Scientist: Which surface of the target does this minibinder cover?

Colleague: A helical face of a hemerythrin domain-containing protein from a Deltaproteobacteria bacterium, where exposed hydrophobic side chains lie among polar ones. All the structures are predictions, and the binding outcomes are computed from them rather than measured.

Scientist: The target sequence is MLDLIDTLHAQHDEIAQIVDRVNDATTRGDVESVAKELDALATAVLAHLEVEDSRLYPALTRAAERTQLEVPAKIARTYEHNMQTISIALKAFLEKYSHSFVLDDFKRDWPLVCQLLTDRIASEEQTLYPLYTSWVGGET

The 80-residue binder starts as SIEEKKEEFRELLVEMRDEIAEARGVELDEEEKEEMIEFIDKIIDKYIEEHWDEDFEDLLAKLINKFQKRLNKLIKRKKQ

The predicted pose of the binder on its target:
């Protein structure tokens, strides 16, 4: 079985592949394929957020609290807070484009969502996940 | 006060520098540590001046985001 961080990395890879397919379909003007891939993206992103909410943040918060140091607790709360904000924006975007939509409206909004996803994934892989491994190390 | 808030953010970000470096398995030399301190002071001064009325947690989140991007860039440069 993959451990938590391996699972999260695999989910990031899946999301990146779906984003690439959305980009390709958008370039072709293939609205049907854009809609199909957005549905796949919504499924993958929501599943990823559920794993983080149910496994990552509770474990990270418990580990940070055990240190009784202010910084680990602040970092854990800050990442969890930022995730809630990003989740709201991403869910709103996916709902807006879950039915019929105009391609030009999508082309306006989509680059912002890509930036949010890319920035979040990079922060998780370069900062958050290493901190989790370090602070939760030796625990499963 | 504003100055007390700046000092609190500075202490948190300096400690975060050390925690992230340890988690990434990287040892920062004194020049690299000072580079990050200078950056920390710069973003604290800039962000508190522009966002003085924001909630502490919201401002901290913005500082952490800027800080971790710069630190990870430094770490990538060091590993090259």
């Amino acid at each position: 079985m993959l451990d938590l961080i391996d699972t999260l990395h695999a989910q990031h890879d899946e999301i990146a592949q779906i984003v690439d397919r959305v980009n390709d379909a958008t370039t072709r003007g293939d609205v049907e394929s854009v809609a199909k891939e957005l549905d796949a993206l919504a499924t993958a992103v929501l599943a990823h957020l559920e794993v983080e909410d149910s496994r990552l943040y509770p474990a990270l918060t418990r580990a940070a609290e055990r240190t009784q140091l202010e910084v680990p607790a602040k970092i854990a709360r800050t990442y969890e807070h930022n995730m809630q904000t990003i989740s709201i924006a991403l869910k709103a975007f996916l709902e807006k484009y879950s039915h019929s939509f105009v391609l030009d409206d999508f082309k306006r909004d989509w680059p912002l969502v890509c930036q949010l996803l890319t920035d979040r994934i990079a922060s998780e892989e370069q900062t958050l996940y290493p901190l989790y491994t370090s602070w939760v190390g030796g625990e499963t | 006060s504003i100055e007390e808030k700046k000092e609190e953010f500075r202490e948190l970000l300096v400690e975060m520098r050390d925690e992230i470096a340890e988690a990434r398995g990287v040892e920062l030399d004194e020049e690299e540590k000072e580079e990050m301190i200078e950056f920390i002071d710069k973003i604290i001064d800039k962000y508190i001046e522009e966002h003085w009325d924001e909630d502490f947690e919201d401002l901290l989140a913005k500082l952490i985001n800027k800080f971790q991007k710069r630190l990870n860039k430094l770490i990538k440069r060091k590993k090259q």

What happens with A23E and R24T in the binder's helix 1?

Colleague: Binder Ala23 rests on target Pro130 and Leu131, while binder Arg24 touches Pro130 and hydrogen-bonds to the target backbone at Gln126. Predicted affinity falls sharply. No reliable bound arrangement emerges, perhaps because a charge meets a hydrophobic patch, though either mutation could be responsible.

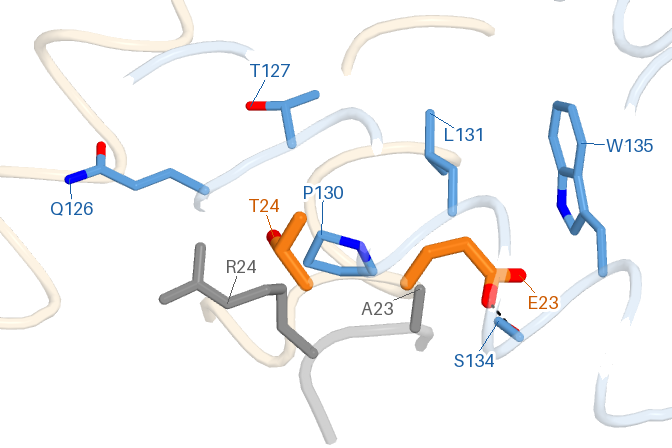
A23E and R24T near target Gln126, Pro130 and Leu131, with old side chains gray, new ones orange and target residues blue. Each close-up shows one of several predicted models, with close polar atoms joined by dashes; a bond that most other predictions lack is treated as absent in the text.

Scientist: What about E19A in helix 1 with A61Q in helix 3?

Colleague: Binder Glu19 hydrogen-bonds to target Trp135, and binder Ala61 touches target Asn82. This variant is predicted to bind far more tightly and becomes the working design. Ala19 lies against Trp135, its backbone bonding to target Ser134, while Gln61 reaches target Thr78 as well as Asn82. The binder shifts, bringing its Met16 onto target Leu131 and its Glu22 to Ser134, but giving up a salt bridge to target Asp119. A closer overall fit is plausible, with neither mutation isolated as the cause.

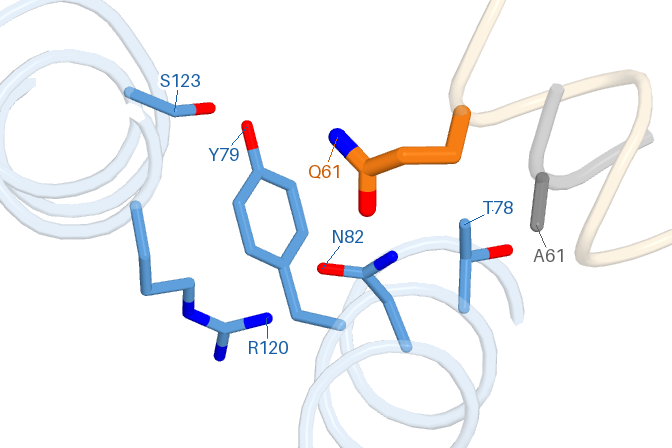
A61Q beside target Thr78, Tyr79 and Asn82.

Scientist: How do R24N, L60V and Q68Y fare on that background?

Colleague: Binder Arg24 bonds to the backbone of target Gln126. In helix 3, Leu60 and Gln68 contact target Thr78 and Gln126, respectively. The combination is expected to reduce affinity greatly. The complex is too uncertain to reveal new contacts, although a bulky tyrosine might be hard to accommodate.

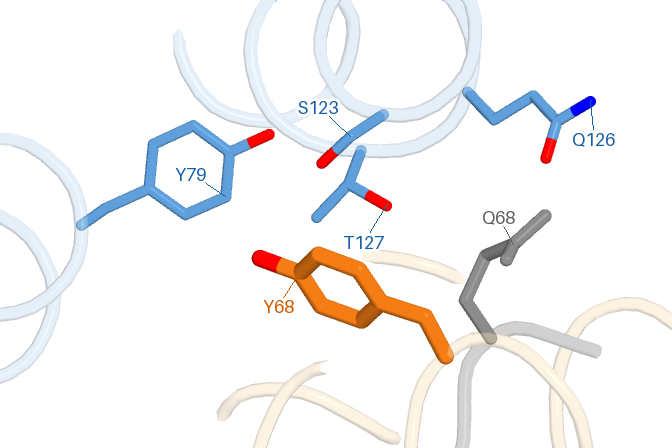
Q68Y near target Ser123, Gln126 and Thr127.

Scientist: And E8R, E15A and A19D, all in helix 1?

Colleague: Binder Glu8 forms a salt bridge with target Lys74, Glu15 leans on target Val71, and Ala19 meets target Ser134 and Trp135. Predicted affinity falls steeply, leaving no dependable placement. Arginine could repel Lys74, and aspartate may be costly to bury against Trp135.

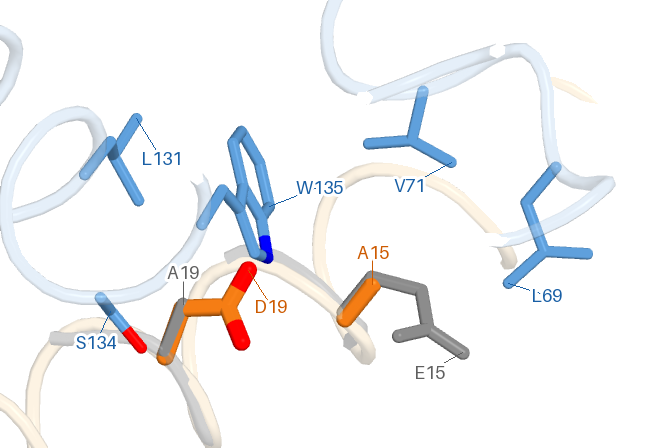
A19D and E15A, overlaid on the earlier design's pose, near target Val71, Ser134 and Trp135.

Scientist: What do D58Q and I64N do in helix 3?

Colleague: Binder Asp58 hydrogen-bonds to target His81, and Ile64 sits against target Tyr79. The variant is predicted to bind much more weakly. Its position is unresolved, but I suspect polar asparagine is a poor substitute for isoleucine against an aromatic ring.

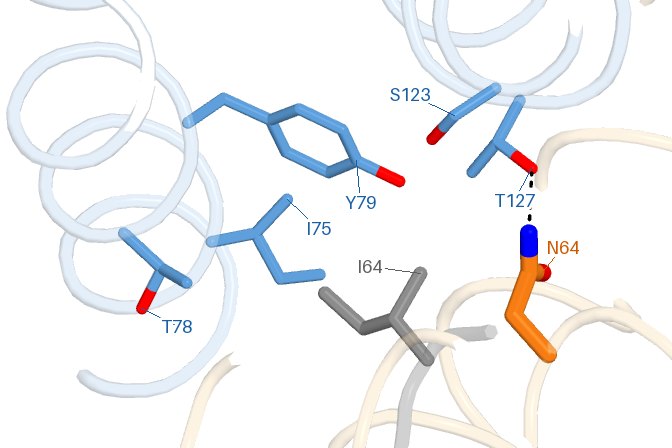
I64N among target Ile75, Thr78 and Tyr79.

Scientist: Suppose the mutations are E8Y, E22S and Q68N.

Colleague: Binder Glu8 pairs with target Lys74, Glu22 bonds to target Ser134, and Gln68 touches target Gln126. There is a large fall in predicted affinity. Tyr8 lies along Lys74 and bonds to target Glu70, Ser22 only grazes Ser134, and Asn68 bonds to target Gln126 and Thr127. Those hydrogen bonds may not repay the lost salt bridge and the lost contact between binder Leu12 and Lys74.

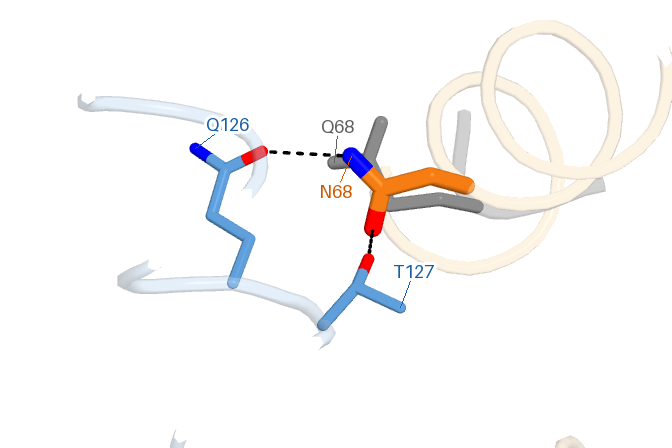
Q68N beside target Gln126 and Thr127.

Scientist: What comes of E15D with L60F?

Colleague: Binder Glu15 and Leu60 rest on target Val71 and Thr78, respectively. The pair is expected to reduce affinity substantially, and no clear binding mode appears. Each keeps its chemical class, so shape may matter: aspartate has less reach, and phenylalanine needs more room.

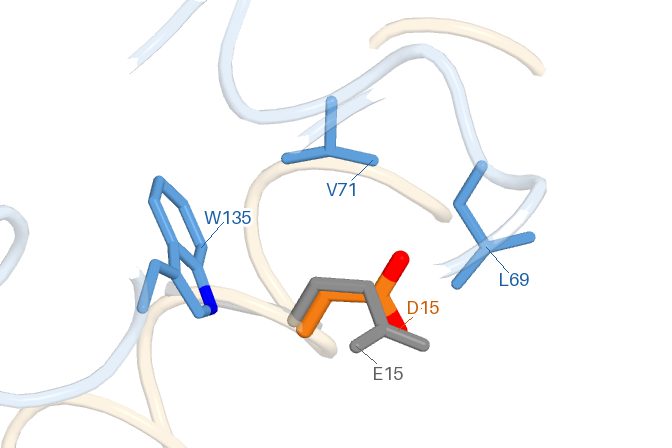
E15D, overlaid on the earlier design's pose, near target Leu69, Val71 and Trp135.

Scientist: And I20V with D58S?

Colleague: Binder Ile20, in helix 1, covers target Thr127 and Leu131, while Asp58 bonds to target His81. Predicted affinity is about the same, so the working design stays. Valine keeps the packing and serine keeps the hydrogen bond, which may explain the tolerance even though bonds to target Ser134 and Gln126 disappear elsewhere.

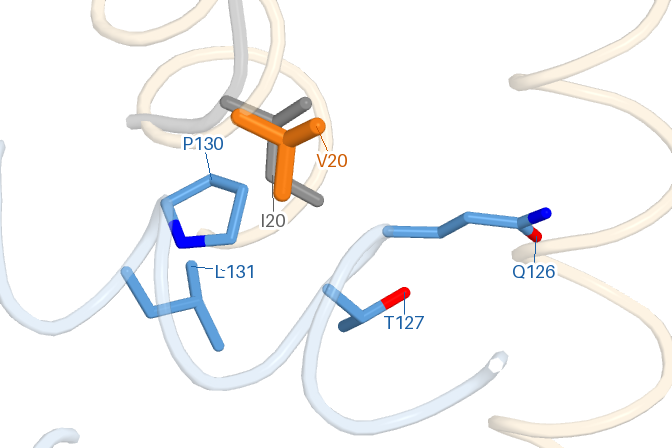
I20V near target Thr127 and Leu131.

Scientist: How about I20L with N72Y?

Colleague: Binder Ile20 has those same contacts, and Asn72, in helix 3, hydrogen-bonds to target Gln126. Expected affinity hardly moves, and neither mutation is kept. Leu20 still covers target Thr127 and Leu131, while Tyr72 finds no lasting partner, suggesting that the asparagine's bond is dispensable.

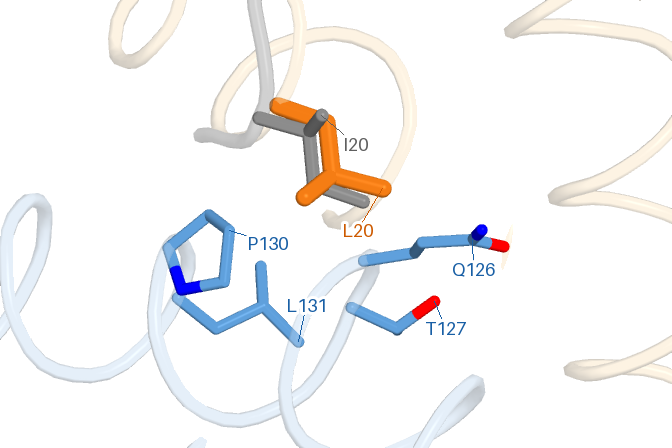
I20L near target Thr127, Pro130 and Leu131.

Scientist: What follows from E8G, E15W and A23F?

Colleague: Binder Glu8 pairs with target Lys74, Glu15 touches target Val71, and Ala23 meets target Pro130 and Thr133. Much weaker binding is predicted, without a trustworthy complex. Glycine removes a charge and can destabilize a helix, while the large rings might crowd the interface.

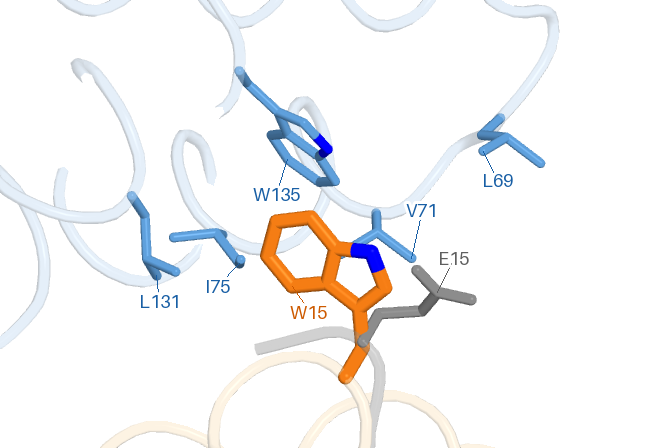
E15W near target Val71, Ile75 and Trp135.

Scientist: Where do E22Q and Q61L lead?

Colleague: Binder Glu22 bonds to target Ser134, and Gln61 lies against target Thr78 and Asn82. Predicted affinity holds roughly steady, so the working design is unchanged. Gln22 scarcely reaches Ser134, whereas Leu61 keeps the old contacts and adds target Tyr79. Gains and losses may cancel.

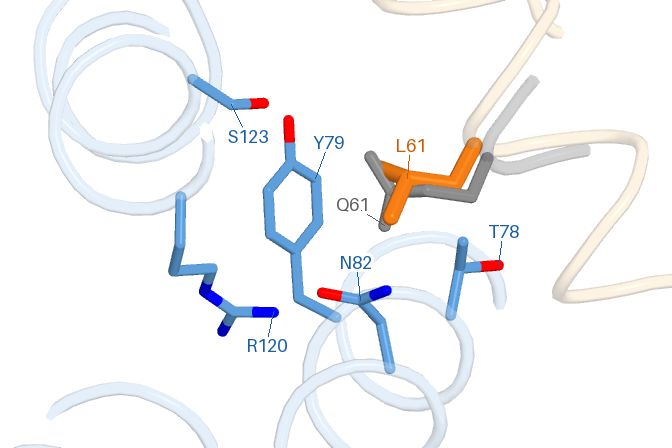
Q61L beside target Thr78, Tyr79 and Asn82.

Scientist: What about Q68K and N72R?

Colleague: Binder Gln68 and Asn72 both engage target Gln126, by packing and hydrogen bonding respectively. These mutations are expected to reduce affinity severely. No convincing arrangement shows why, but positive charges a helical turn apart could be unfavorable in this already lysine-rich stretch of the binder.

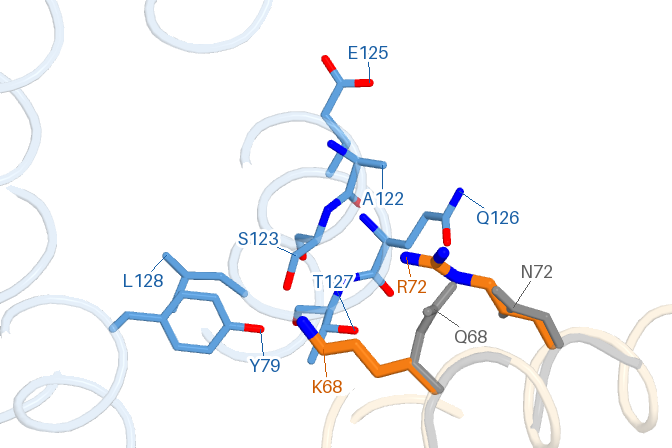
Q68K and N72R, overlaid on the earlier design's pose, near target Glu125, Gln126 and Thr127.

Scientist: And E15W paired with D58N?

Colleague: Binder Glu15 contacts target Val71, and Asp58 bonds to target His81. Predicted affinity falls a long way. Trp15 spreads across target Val71, Pro72, Ile75 and Trp135, while Asn58 merely brushes His81 and its neighbors. Meanwhile, binder Ala19 loses its hold on target Ser134 and Trp135, and binder Glu22 its bond to Ser134. The new ring may win its contacts by displacing more useful ones, though D58N could contribute.

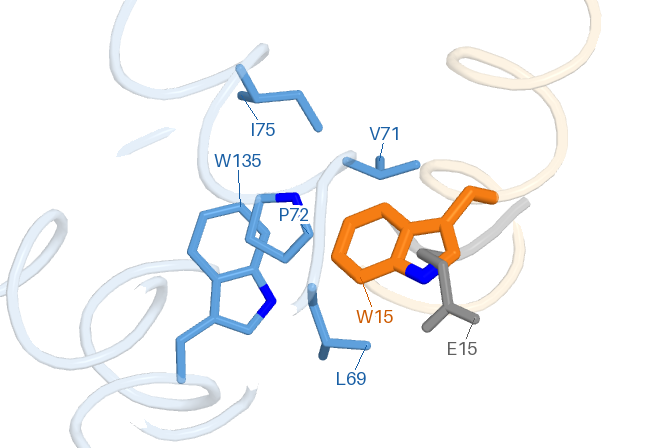
E15W among target Val71, Pro72, Ile75 and Trp135.

Scientist: How does E7Q with N72Y compare?

Colleague: Binder Glu7, in helix 1, has no consistent target contact, and Asn72 bonds to target Gln126. The variant is predicted to bind about as tightly and is not carried forward. Gln7 remains unengaged. Tyr72 now lies against Gln126 and bonds to its backbone, while binder Arg24 loses its own bond there, possibly an even exchange.

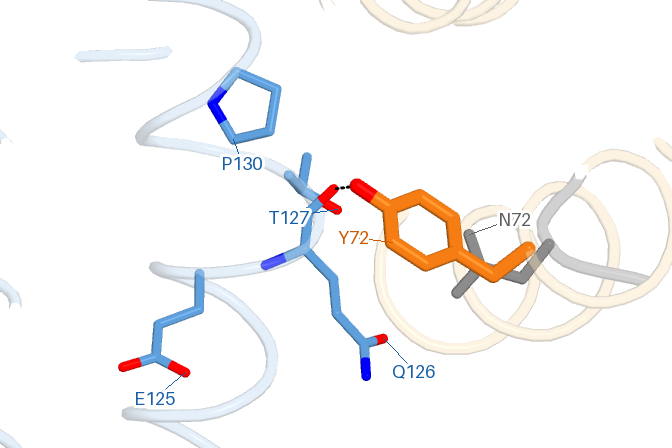
N72Y near target Glu125, Gln126 and Pro130.

Scientist: What happens with L12I, I20L and R24N in helix 1?

Colleague: Binder Leu12 touches target Val71 and Lys74, Ile20 covers target Thr127 and Leu131, and Arg24 bonds to the backbone of target Gln126. Predicted affinity rises, and all three join the working design. Ile12 and Leu20 keep the same partners, while Asn24 has no stable contact. The contacts don't explain the gain, though subtler shape matching might.

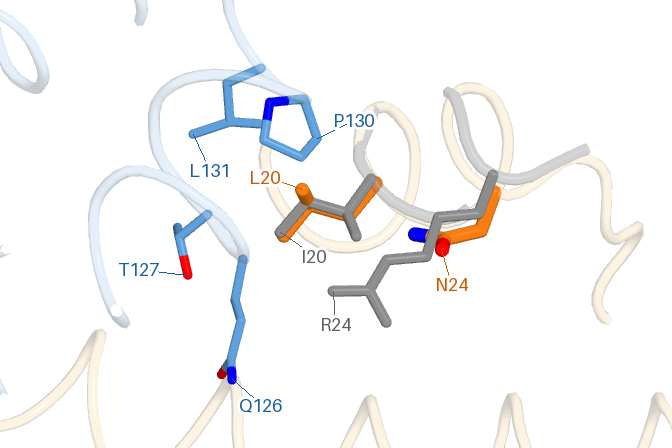
I20L and R24N near target Gln126, Thr127 and Leu131.

Scientist: From there, what do M16Q and E57G do?

Colleague: Binder Met16, in helix 1, spans target Ile75 and Leu131. Glu57, in helix 3, rests on target Thr78 and His81. The variant is predicted to bind more weakly. Gln16 contacts target Thr127 instead, and Gly57 has almost no contact. Lost hydrophobic packing and a more flexible helix could outweigh new hydrogen bonds elsewhere.

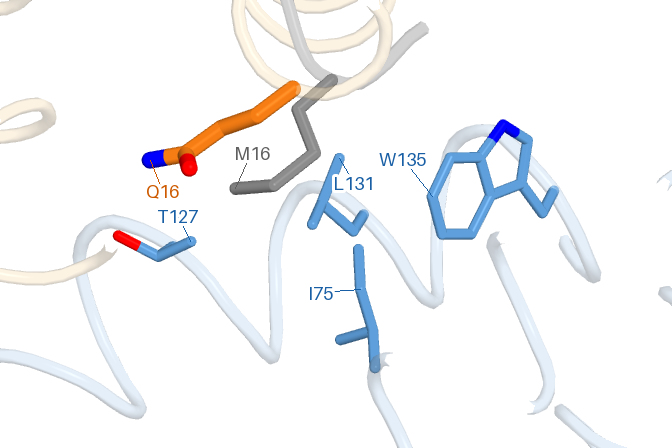
M16Q among target Ile75, Thr127 and Leu131.

Scientist: And M16V with Q68G?

Colleague: Binder Met16 bridges target Ile75 and Leu131, while Gln68 now touches target Gln126 and Thr127 and bonds to the latter. Predicted affinity is essentially level, and the working design stands. Val16 retains Leu131, and Gly68 hardly meets Thr127. Binder Ile64 picks up Ile75 and binder Asn65 bonds to target Ser123, which may compensate.

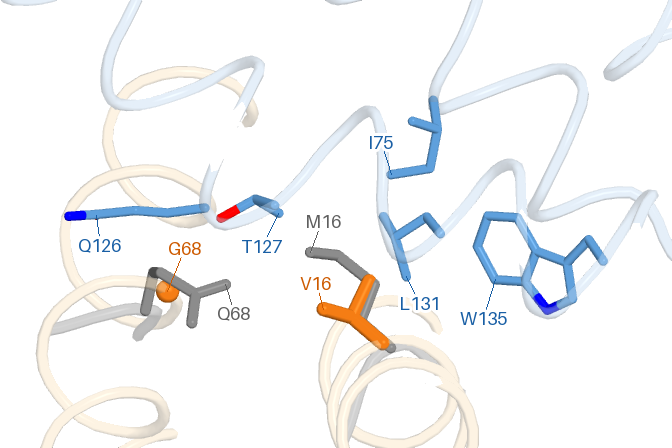
M16V and Q68G near target Ile75, Gln126, Thr127 and Leu131.

Scientist: What about M16T with L60Q?

Colleague: Binder Met16 again starts against target Ile75 and Leu131, with Leu60 on target Thr78. This pair is expected to reduce affinity. Thr16 keeps only Leu131, and Gln60 still meets Thr78. Threonine resembles valine in size, so added polarity at either position is a plausible cause.

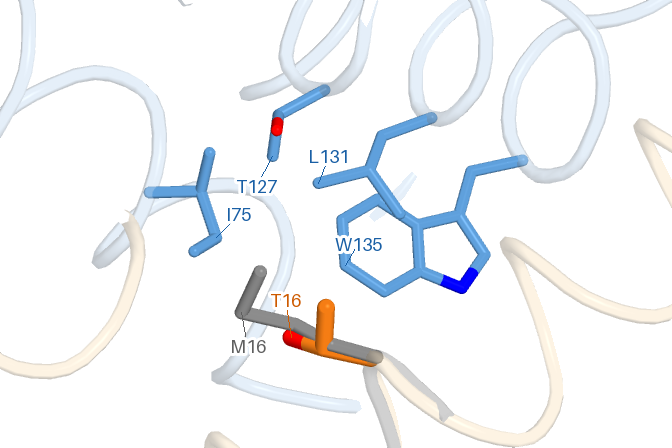
M16T near target Ile75 and Leu131.

Scientist: How do I12M and M16H fare?

Colleague: Binder Ile12 contacts target Val71 and Lys74, and Met16 covers target Ile75 and Leu131. Predicted affinity falls heavily. Met12 preserves its position's contacts, but His16 leaves both hydrophobic partners for target Thr127. That echoes glutamine and suggests a polar residue fits poorly here, although I12M may share the blame.

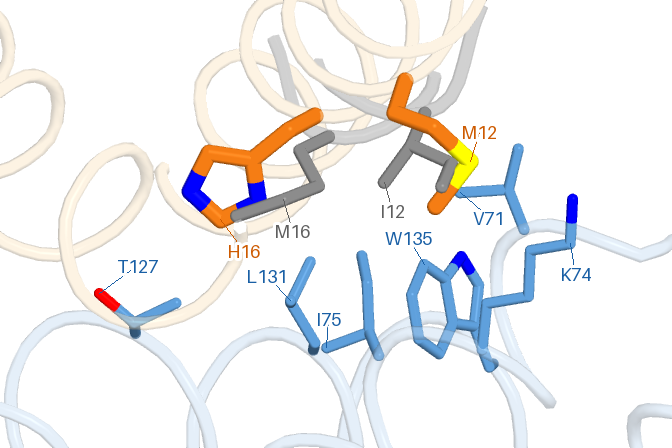
M16H and I12M near target Val71, Lys74, Ile75 and Leu131.

Scientist: Which design comes out best overall?

Colleague: The one carrying L12I, E19A, I20L, R24N and A61Q. Its interface is confidently modelled, and it is predicted to bind far more tightly than the start. Its sequence is SIEEKKEEFREILVEMRDALAEANGVELDEEEKEEMIEFIDKIIDKYIEEHWDEDFEDLLQKLINKFQKRLNKLIKRKKQ

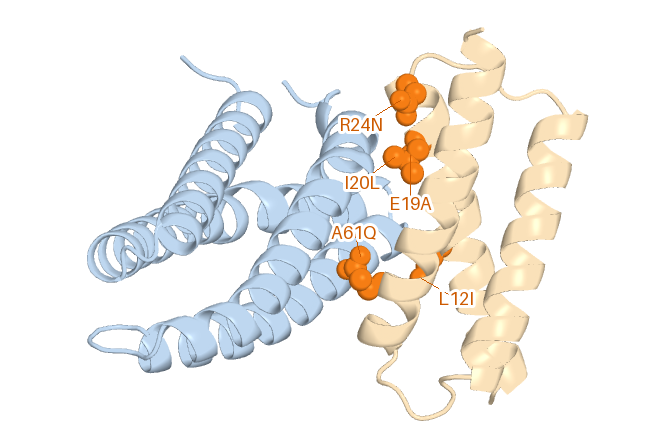
The whole final complex, with the target pale blue, the binder pale orange and side chains that differ from the start as orange spheres.

Scientist: So what does this target want from a binder?

Colleague: The predictions favor moderately sized hydrophobic side chains along binder helix 1: Ile12 on target Val71 and Lys74, Met16 across target Ile75 and Leu131, and Leu20 on target Thr127 and Leu131. Small alanines at binder positions 19 and 23 suit target Trp135 and Pro130. Around that patch, binder Glu8 pairs with target Lys74, Glu15 leans on target Val71, and Glu22 bonds to target Ser134.

On helix 3, they favor Leu60 against target Thr78, glutamine or leucine at 61 near target Tyr79 and Asn82, and a hydrogen-bonding partner at 58 for target His81. Binder Gln68 and Asn72 engage target Gln126, but each can be replaced in some combinations at little predicted cost.

The predictions disfavor variants with polar residues at binder positions 16 or 64, large ones at 23, aspartate at 19, positive charges at both 68 and 72, or replacements for Glu8, Glu15 or Leu60. Because every variant combines mutations, these preferences are inferences about the individual positions.